# Recognition of a microcompartments protein by a helical minibinder

The target is a microcompartments protein with the sequence: MSNGGAAQSPASASPAPAPAARGGNDALGLVETKGLVGLIEGTDAMLKAANVTLAGRVQVGGGFVTTMVRGDVGSVRAAVEAGAEAAGRVGELVSAHVIPRPDPSLLKVFLA

The starting binder has 87 residues: SLEEEYERLKREYERTRAELERVLASSKEEKLKQPGEPFAMTIDQMVKLLEEVENTDDPAKKQELLDDMAFLNRNLKRDVEIAKRFQ

This is the structural model for those sequences.
């Protein structure tokens, strides 16, 4: 049963070794903006575009704010692309990154 | 071959990172002096991937690492395009 959005059939039955080995549901997506307007529009677009979970938000000073999402790599890539487009259209997009298999040390720093 | 793909991705990373540094250095704006946490995370992750590829013999594992490198290169290419908009 699809979950709305563009979610594909879950591959719960011992998926083929090659394609599922990469990232699984551990990918990390990041969209950074200067200013709140771009952040709000970008975050909204990310959550609407794909089956991703909001994982956190980081402010690093100077008005730079980053939204982080988690999910499978395909969903995270779709979300980040949609979020970056929306943020750049209405505000100041600074960066848009997909990390398909983040090192656990990165997750510890940003997810308390 | 996997070695040819590795060398291509490594060269792409070095070229893209150098381009980003040049664009940021020519920028007159404080907003770009600190590209922020996503850039730092991608660079740290790429450094780890480069080391891991050098120490991996298994072709299936190596291909997986190369796919990850390609994803990270896309991050840096987007950063270059964004940074150029502020010149």
């Amino acid at each position: 049963m699809s979950n709305g959005g563009a979610a594909q059939s879950p591959a719960s039955a011992s998926p083929a070794p090659a394609p599922a080995a990469r990232g699984g549901n551990d990918a990390l997506g990041l969209v950074e903006t200067k200013g709140l307007v771009g952040l709000i529009e970008g975050t909204d677009a990310m959550l609407k575009a794909a089956n991703v979970t909001l994982a956190g938000r980081v402010q690093v000073g100077g008005g730079f704010v980053t939204t982080m999402v988690r999910g499978d790599v395909g969903s995270v890539r779709a979300a980040v692309e949609a979020g970056a487009e929306a943020a750049g259209r209405v505000g100041e997009l600074v960066s848009a990154h997909v990390i398909p298999r983040p090192d656990p040390s990165l997750l510890k720093v940003f997810l308390a | 071959s996997l070695e040819e793909e590795y060398e291509r991705l490594k060269r792409e990373y070095e070229r893209t990172r150098a381009e980003l540094e040049r664009v940021l250095a020519s920028s007159k704006e404080e907003k770009l002096k600190q590209p922020g946490e996503p850039f730092a995370m991608t660079i740290d992750q790429m450094v780890k991937l480069l080391e891991e590829v050098e120490n991996t013999d298994d072709p299936a594992k190596k291909q997986e690492l190369l796919d990850d490198m390609a994803f990270l290169n896309r991050n840096l290419k987007r950063d270059v395009e964004i940074a150029k908009r502020f010149q």

The site spans several target strands and their flanking helices. Leu28, Leu30, Ile99, Leu106 and Phe110 form a hydrophobic patch, while the stretch from His97 to Asp103 offers hydrogen-bond partners. The binder's second helix lies over the patch, and its third runs alongside target residues Leu93 to Arg101.

All structures and binding outcomes here are computed, and none is measured. Each design carries mutations in the best binder so far, called the template.

## The central strand and its flanks

The first design changes phenylalanine 71 to tryptophan, aspartate 79 to proline and isoleucine 82 to valine, which seems to hurt predicted binding badly. No reliable pose emerges. Proline cannot replace the hydrogen bond from Asp79 to target His97 and may distort the third helix, though its effect is not isolated.

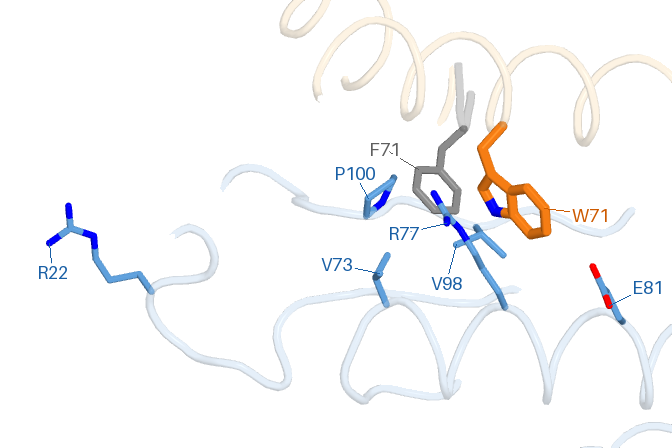
Phenylalanine 71 to tryptophan, with the old side chain gray, the new one orange, and target residues including Val73, Arg77 and Pro100 blue. Throughout, dashed lines are the polar contacts of just the one model drawn; a bond that most other predictions lack is treated as absent in the text.

Mutating glutamate 37 to lysine would probably improve binding, the prediction suggests. Glutamate touches only target Phe110, whereas lysine also reaches Val58 and Val60, perhaps because its longer hydrocarbon stem suits this nonpolar surface. Although binder Lys48 loses a hydrogen bond to target Ser105, this design becomes the template.

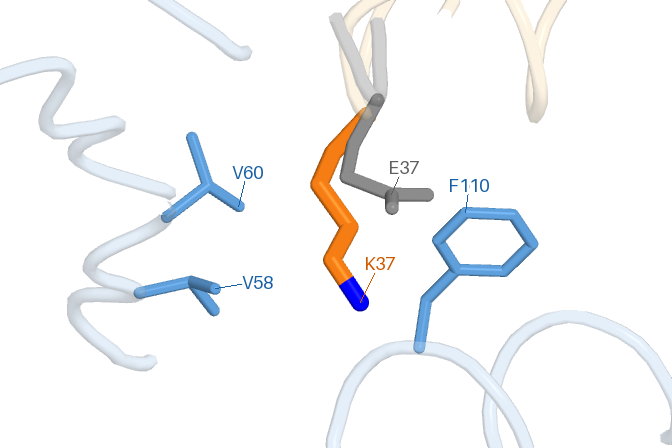
Glutamate 37 to lysine, beside target Val58, Val60 and Phe110.

Compared with the template, a design carrying lysine 48 to valine, phenylalanine 71 to isoleucine and asparagine 75 to lysine shows a large loss of predicted affinity. Its placement is uncertain. In the template, Asn75 hydrogen-bonds to the target's Val98 backbone and Phe71 rests against that same valine, so neighboring supports may be failing together.

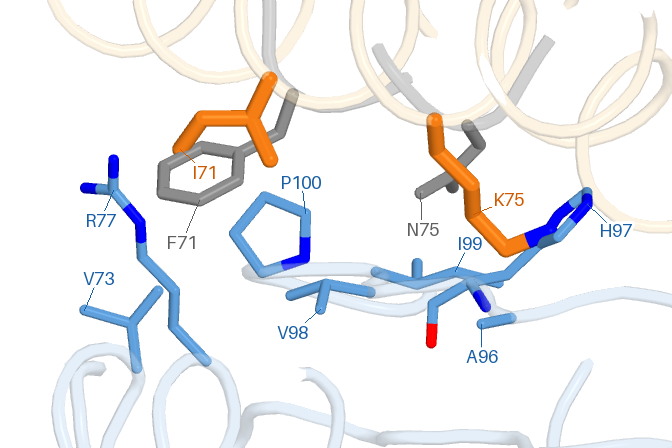
Phenylalanine 71 to isoleucine and asparagine 75 to lysine, overlaid on the template's pose near target Val73, His97 and Val98.

If the binder takes on methionine 41 to serine, glutamine 45 to phenylalanine and aspartate 79 to lysine, its engagement is expected to be severely impaired. The complex cannot be modelled with confidence. Serine is probably too small and polar to replace Met41 on the hydrophobic patch, and a phenyl ring cannot reproduce the hydrogen bonds from Gln45 to the target backbone at Arg101 and Asp103.

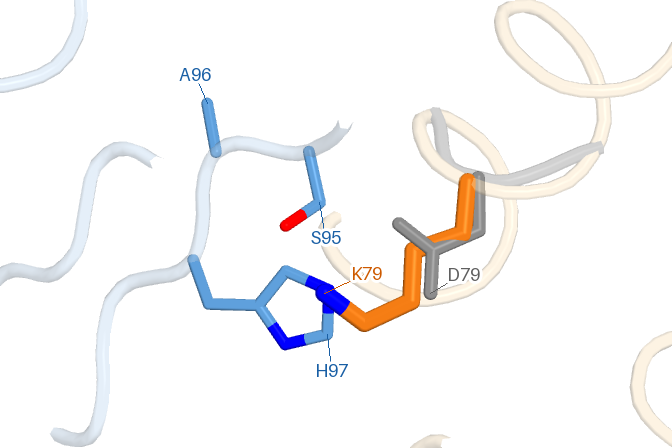
Aspartate 79 to lysine, overlaid on the template's pose near target Ser95, Ala96 and His97.

Given lysine 37 to valine, lysine 48 to leucine and asparagine 75 to leucine, expected binding is greatly diminished. There is no dependable pose to inspect. Leucine is close to asparagine in size but lacks the amide that bonds to target Val98, one plausible contribution to the loss.

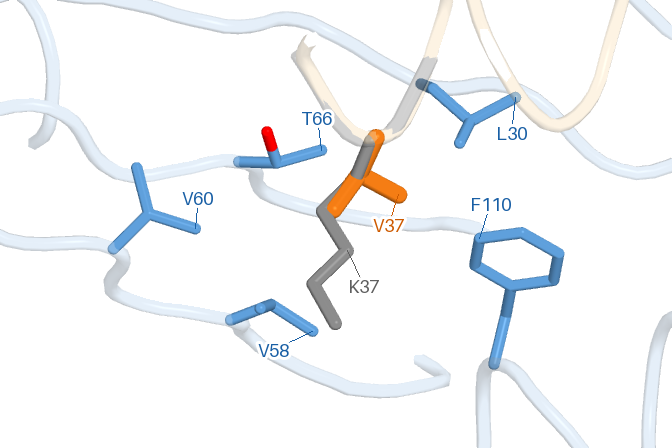
Lysine 37 to valine, near target Val58, Val60 and Phe110.

## The hydrophobic patch and adjoining loops

Together, lysine 37 to phenylalanine, phenylalanine 39 to threonine and aspartate 44 to alanine seem to help predicted binding. Phe37 keeps target Val58 and Phe110, gives up Val60, and adds Leu30, Thr66 and Met68. Thr39 only grazes the target, and Ala44 touches target Leu106 as aspartate does. Aromatic filling of the patch is a likely explanation, although the mutations are not tested separately. All three enter the template.

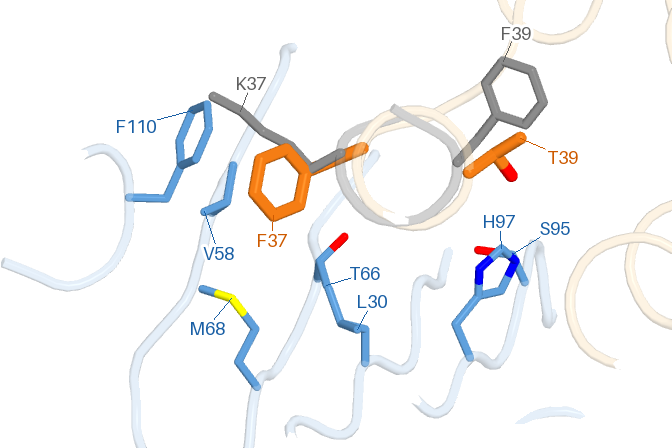
Lysine 37 to phenylalanine and phenylalanine 39 to threonine, with target Leu30, Met68, His97 and Phe110.

With phenylalanine 37 to tyrosine, methionine 41 to arginine and phenylalanine 71 to tyrosine, modelled binding would be severely compromised. Tyr37 loses target Met68 and Phe110, and residue 41 shifts from Phe110 to Leu106. Tyr71 gains a hydrogen bond to target Arg77 but leaves Val73 and Val98. Bringing polar groups against nonpolar surfaces probably costs more than the new bond returns.

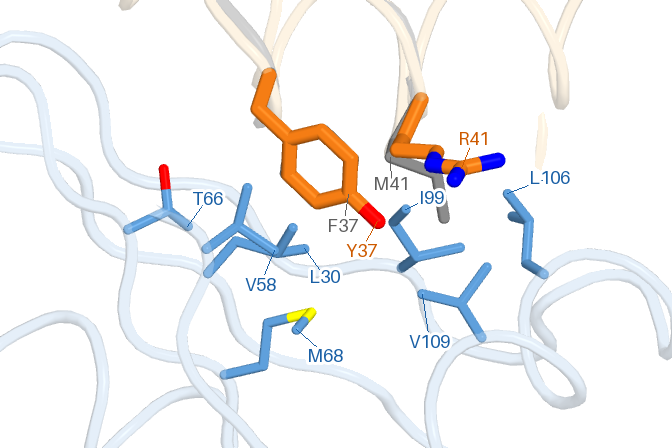
Phenylalanine 37 to tyrosine and methionine 41 to arginine, with target Leu30, Val58, Met68 and Leu106.

Relative to the template, the design with phenylalanine 37 to isoleucine, proline 38 to leucine and glutamine 45 to tyrosine shows a steep fall in computed affinity. No trustworthy pose results. It lacks both the Phe37 ring and the rigid Pro38, which fits against target Leu30, Glu32, Thr66 and His97, and either loss could matter.

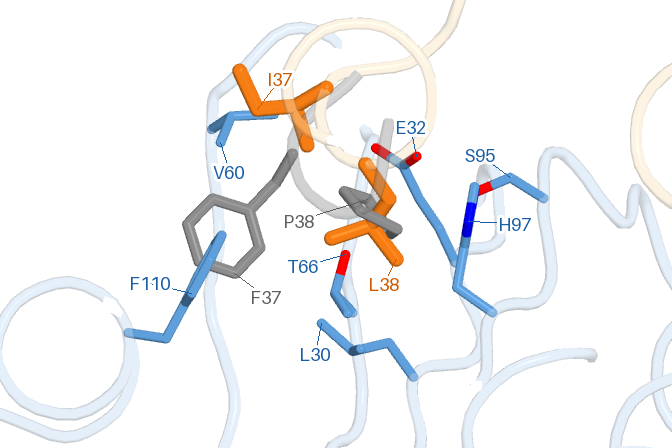
Proline 38 to leucine and phenylalanine 37 to isoleucine, near target Leu30, Glu32, His97 and Phe110.

If the binder takes on glutamine 45 to tyrosine alone, its predicted engagement is impaired. Tyrosine keeps the same packing partners and the hydrogen bond to the target's Asp103 backbone, but loses the one to Arg101. Binder Ala44 and Lys48 also lose packing. Glutamine's slim amide, both donor and acceptor, appears to suit this target loop better.

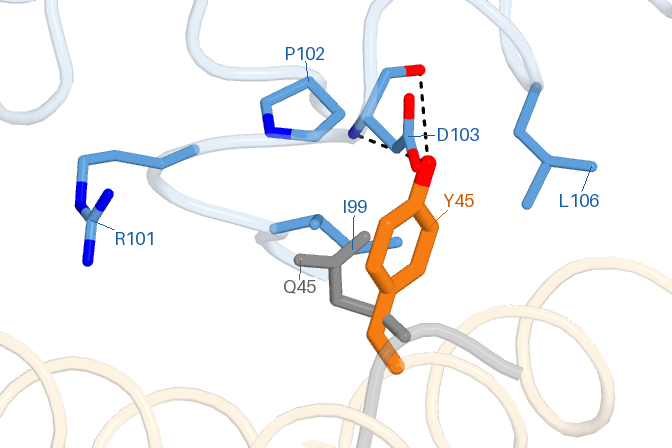
Glutamine 45 to tyrosine, beside target Arg101, Pro102 and Asp103.

Leucine 32 to phenylalanine seems neutral for predicted binding. Either side chain in this binder loop leans on target Phe64, and the ring finds no new partner. The template keeps leucine.

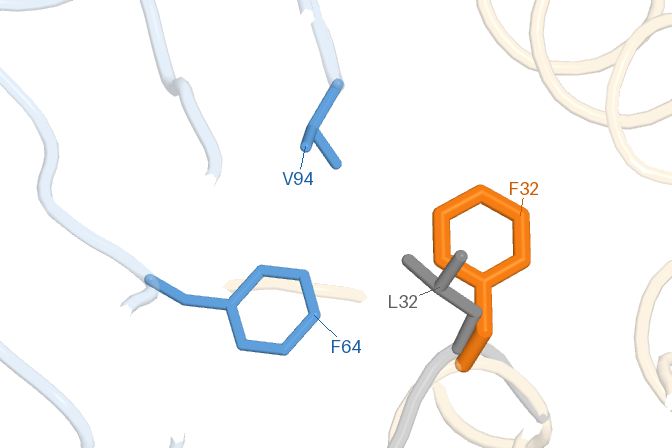
Leucine 32 to phenylalanine, with target Phe64 and Val94.

Changing glutamate 29 to tryptophan, methionine 41 to phenylalanine and isoleucine 82 to phenylalanine would be expected to compromise binding. Trp29 forfeits a salt bridge to target Lys34 and finds no lasting contact. Phe41 touches more of the patch, including target Leu28, Ile99 and Leu106, while Phe82 keeps isoleucine's partners. Broader contact does not ensure a better design, and the cause remains unresolved.

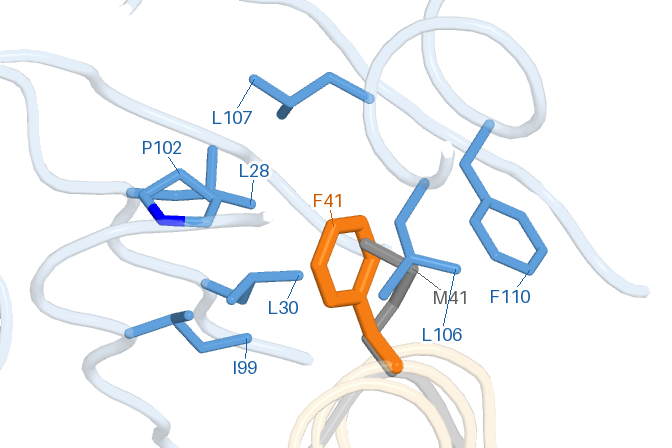
Methionine 41 to phenylalanine, among target Leu28, Ile99, Leu106 and Phe110.

Given threonine 39 to tyrosine, glutamine 45 to tyrosine and arginine 74 to tryptophan, the prediction is for diminished binding. Trp74 removes a positive charge close to target Arg77, but it and Tyr39 merely brush the target. Tyr45 again lacks the hydrogen bond to the target's Arg101 backbone, consistent with its cost as a single mutation.

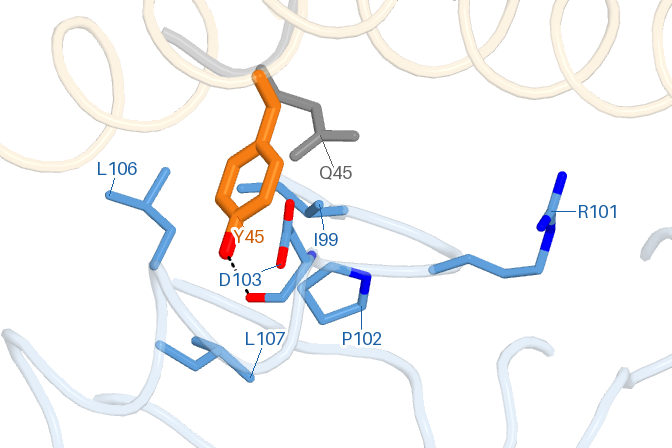
Glutamine 45 to tyrosine, with target Ile99, Arg101, Asp103 and Leu106.

## Along the third helix and around target His97

Against the template, the binder carrying glutamate 64 to tyrosine shows essentially no change in predicted affinity. Residue 64 hydrogen-bonds to target Arg101 through its own backbone, which tyrosine does too. The mutation is not carried forward.

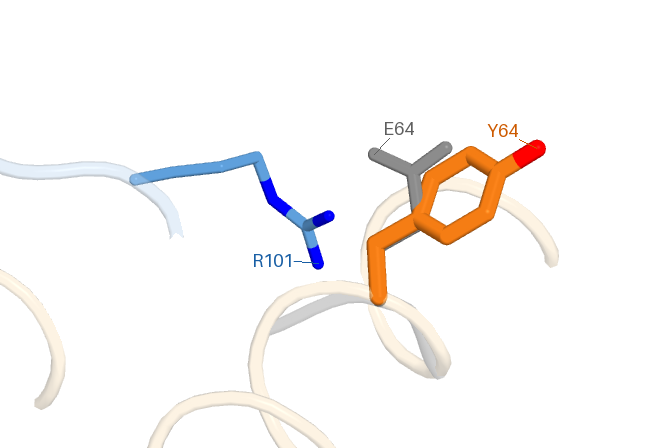
Glutamate 64 to tyrosine, beside target Arg101.

If the binder adopts threonine 39 to histidine, glutamate 64 to histidine and asparagine 75 to arginine, its modelled engagement is greatly impaired. Its position on the target is unresolved. Arginine may be too long to reproduce the close approach of Asn75 to the target's Val98 backbone, though the histidines could also contribute.

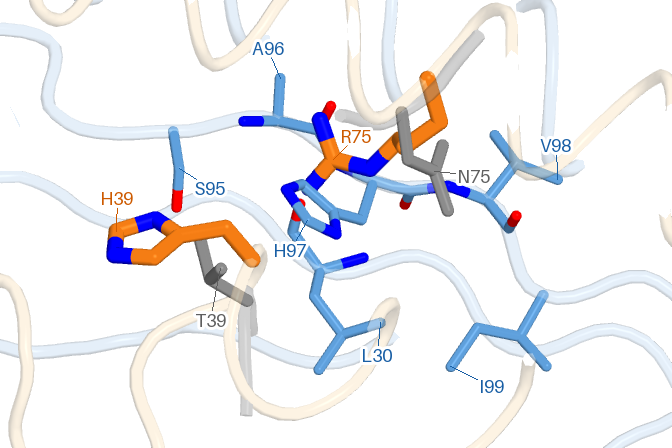
Asparagine 75 to arginine and threonine 39 to histidine, overlaid on the template's pose near target Ser95, His97 and Val98.

The combination of glutamate 64 to methionine, lysine 77 to arginine and aspartate 79 to arginine appears to help computed binding. Met64 keeps the backbone hydrogen bond to target Arg101 and now packs against that residue too. Arg79 leaves target His97 for Val94, and the binder's Arg77 makes no persistent contact.

Elsewhere, binder Thr39 gains a hydrogen bond to target His97 as binder Pro38 loses its own, and binder Met41 reaches target Leu28 and Ile99. The salt bridge to target Lys34 disappears, so it seems dispensable. No single mutation can be credited, and all three pass into the template.

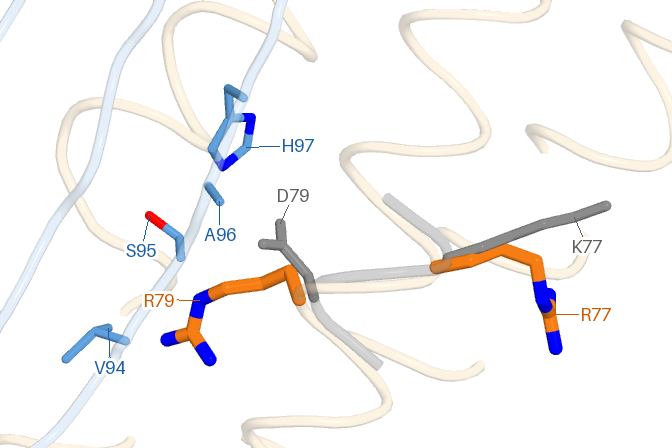
Aspartate 79 to arginine and lysine 77 to arginine, with target Val94 through His97.

Mutating lysine 31 to glutamine, threonine 39 to glutamine and arginine 78 to methionine would, by prediction, compromise binding. Gln31 settles against target Phe64, but Gln39 loses threonine's hydrogen bond to target His97, and Met78 loses arginine's salt bridge to target Glu81. These losses may outweigh polar contacts gained elsewhere, including the restored bridge to target Lys34.

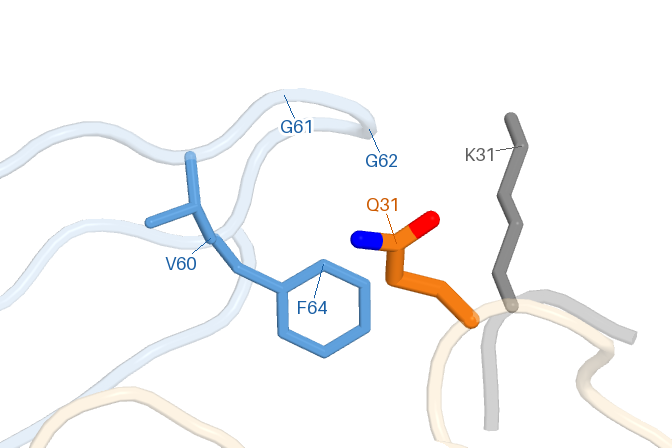
Lysine 31 to glutamine, near target Gly62 and Phe64.

In comparison with the template, a design with threonine 39 to leucine, lysine 48 to glutamine and aspartate 68 to isoleucine shows a large loss of modelled affinity. No convincing pose is found. The nonpolar replacements can supply neither the hydrogen bond from Thr39 to target His97 nor the salt bridge from Asp68 to target Arg101, which may explain the decline.

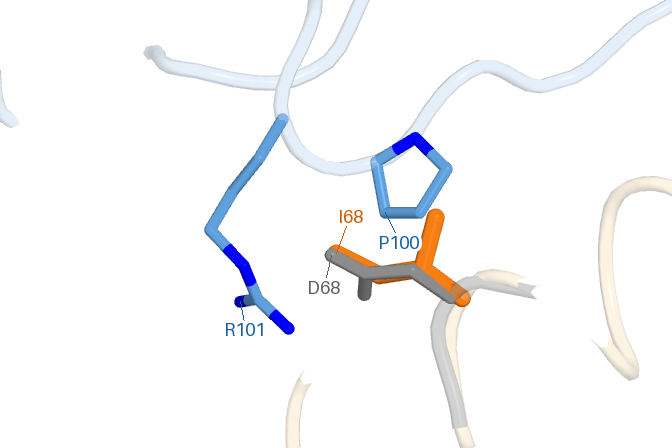
Aspartate 68 to isoleucine, overlaid on the template's pose beside target Pro100 and Arg101.

If the binder takes on asparagine 75 to glutamate, its engagement is predicted to suffer. Glutamate still bonds to the target's Val98 backbone and adds hydrogen bonding to His97, so local contacts do not explain the result. The cost may lie in partly burying a charge, or at the patch, where binder Phe37 loses target Met68 and binder Met41 trades target Leu28 and Ile99 for Leu30.

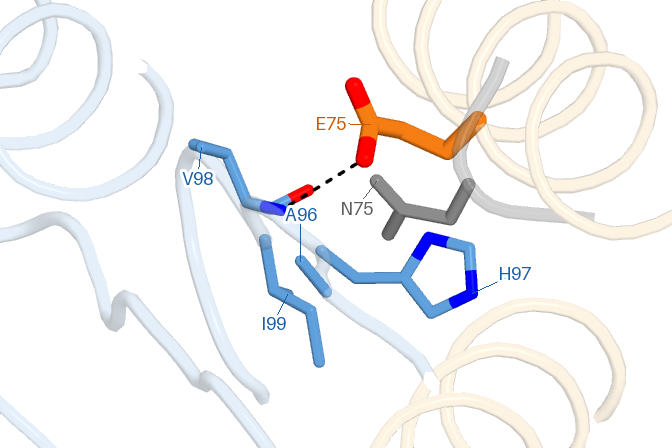
Asparagine 75 to glutamate, beside target His97, Val98 and Ile99.

## The interface as a whole

The best design carries Phe37, Thr39, Ala44, Met64, Arg77 and Arg79. It is predicted to bind far better than the start, with a confidently modelled interface.

Its sequence is: SLEEEYERLKREYERTRAELERVLASSKEEKLKQPGFPTAMTIAQMVKLLEEVENTDDPAKKQMLLDDMAFLNRNLRRRVEIAKRFQ

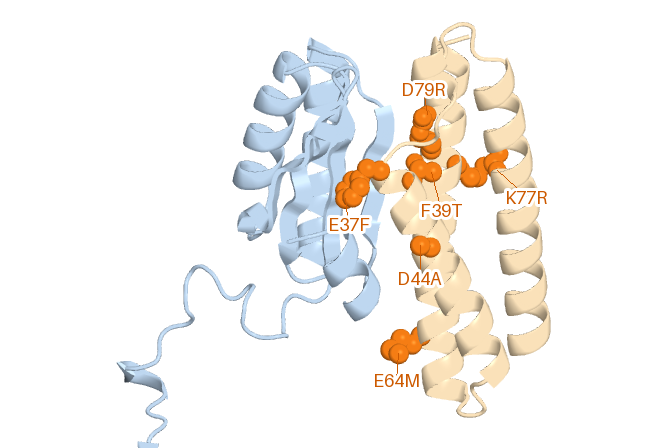
The final complex, with the target pale blue, the binder pale orange and side chains that differ from the start as orange spheres.

On the binder's second helix, the predictions favor nonpolar coverage of the hydrophobic patch, with phenylalanine at 37, proline at 38 and methionine at 41. Beside these, they favor compact polar side chains: threonines at 39 and 42 for target His97, and glutamine at 45 for the target backbone at Arg101 and Asp103.

On the third helix, they favor a neutral asparagine at 75 against the target's Val98 backbone, with phenylalanine at 71 packed nearby. Binder Asp68 and Arg78 complement the charges of target Arg101 and Glu81, respectively. Single mutations support the preferences for Gln45 and Asn75, while the others rest on contacts and combined mutations.

Binder positions 32 and 64 tolerate aromatic replacements, and 79 need not be acidic. The predictions disfavor glutamate at 37 or 75 and tyrosine at 45. Less certainly, they also argue against polar side chains at 41 and proline within the third helix.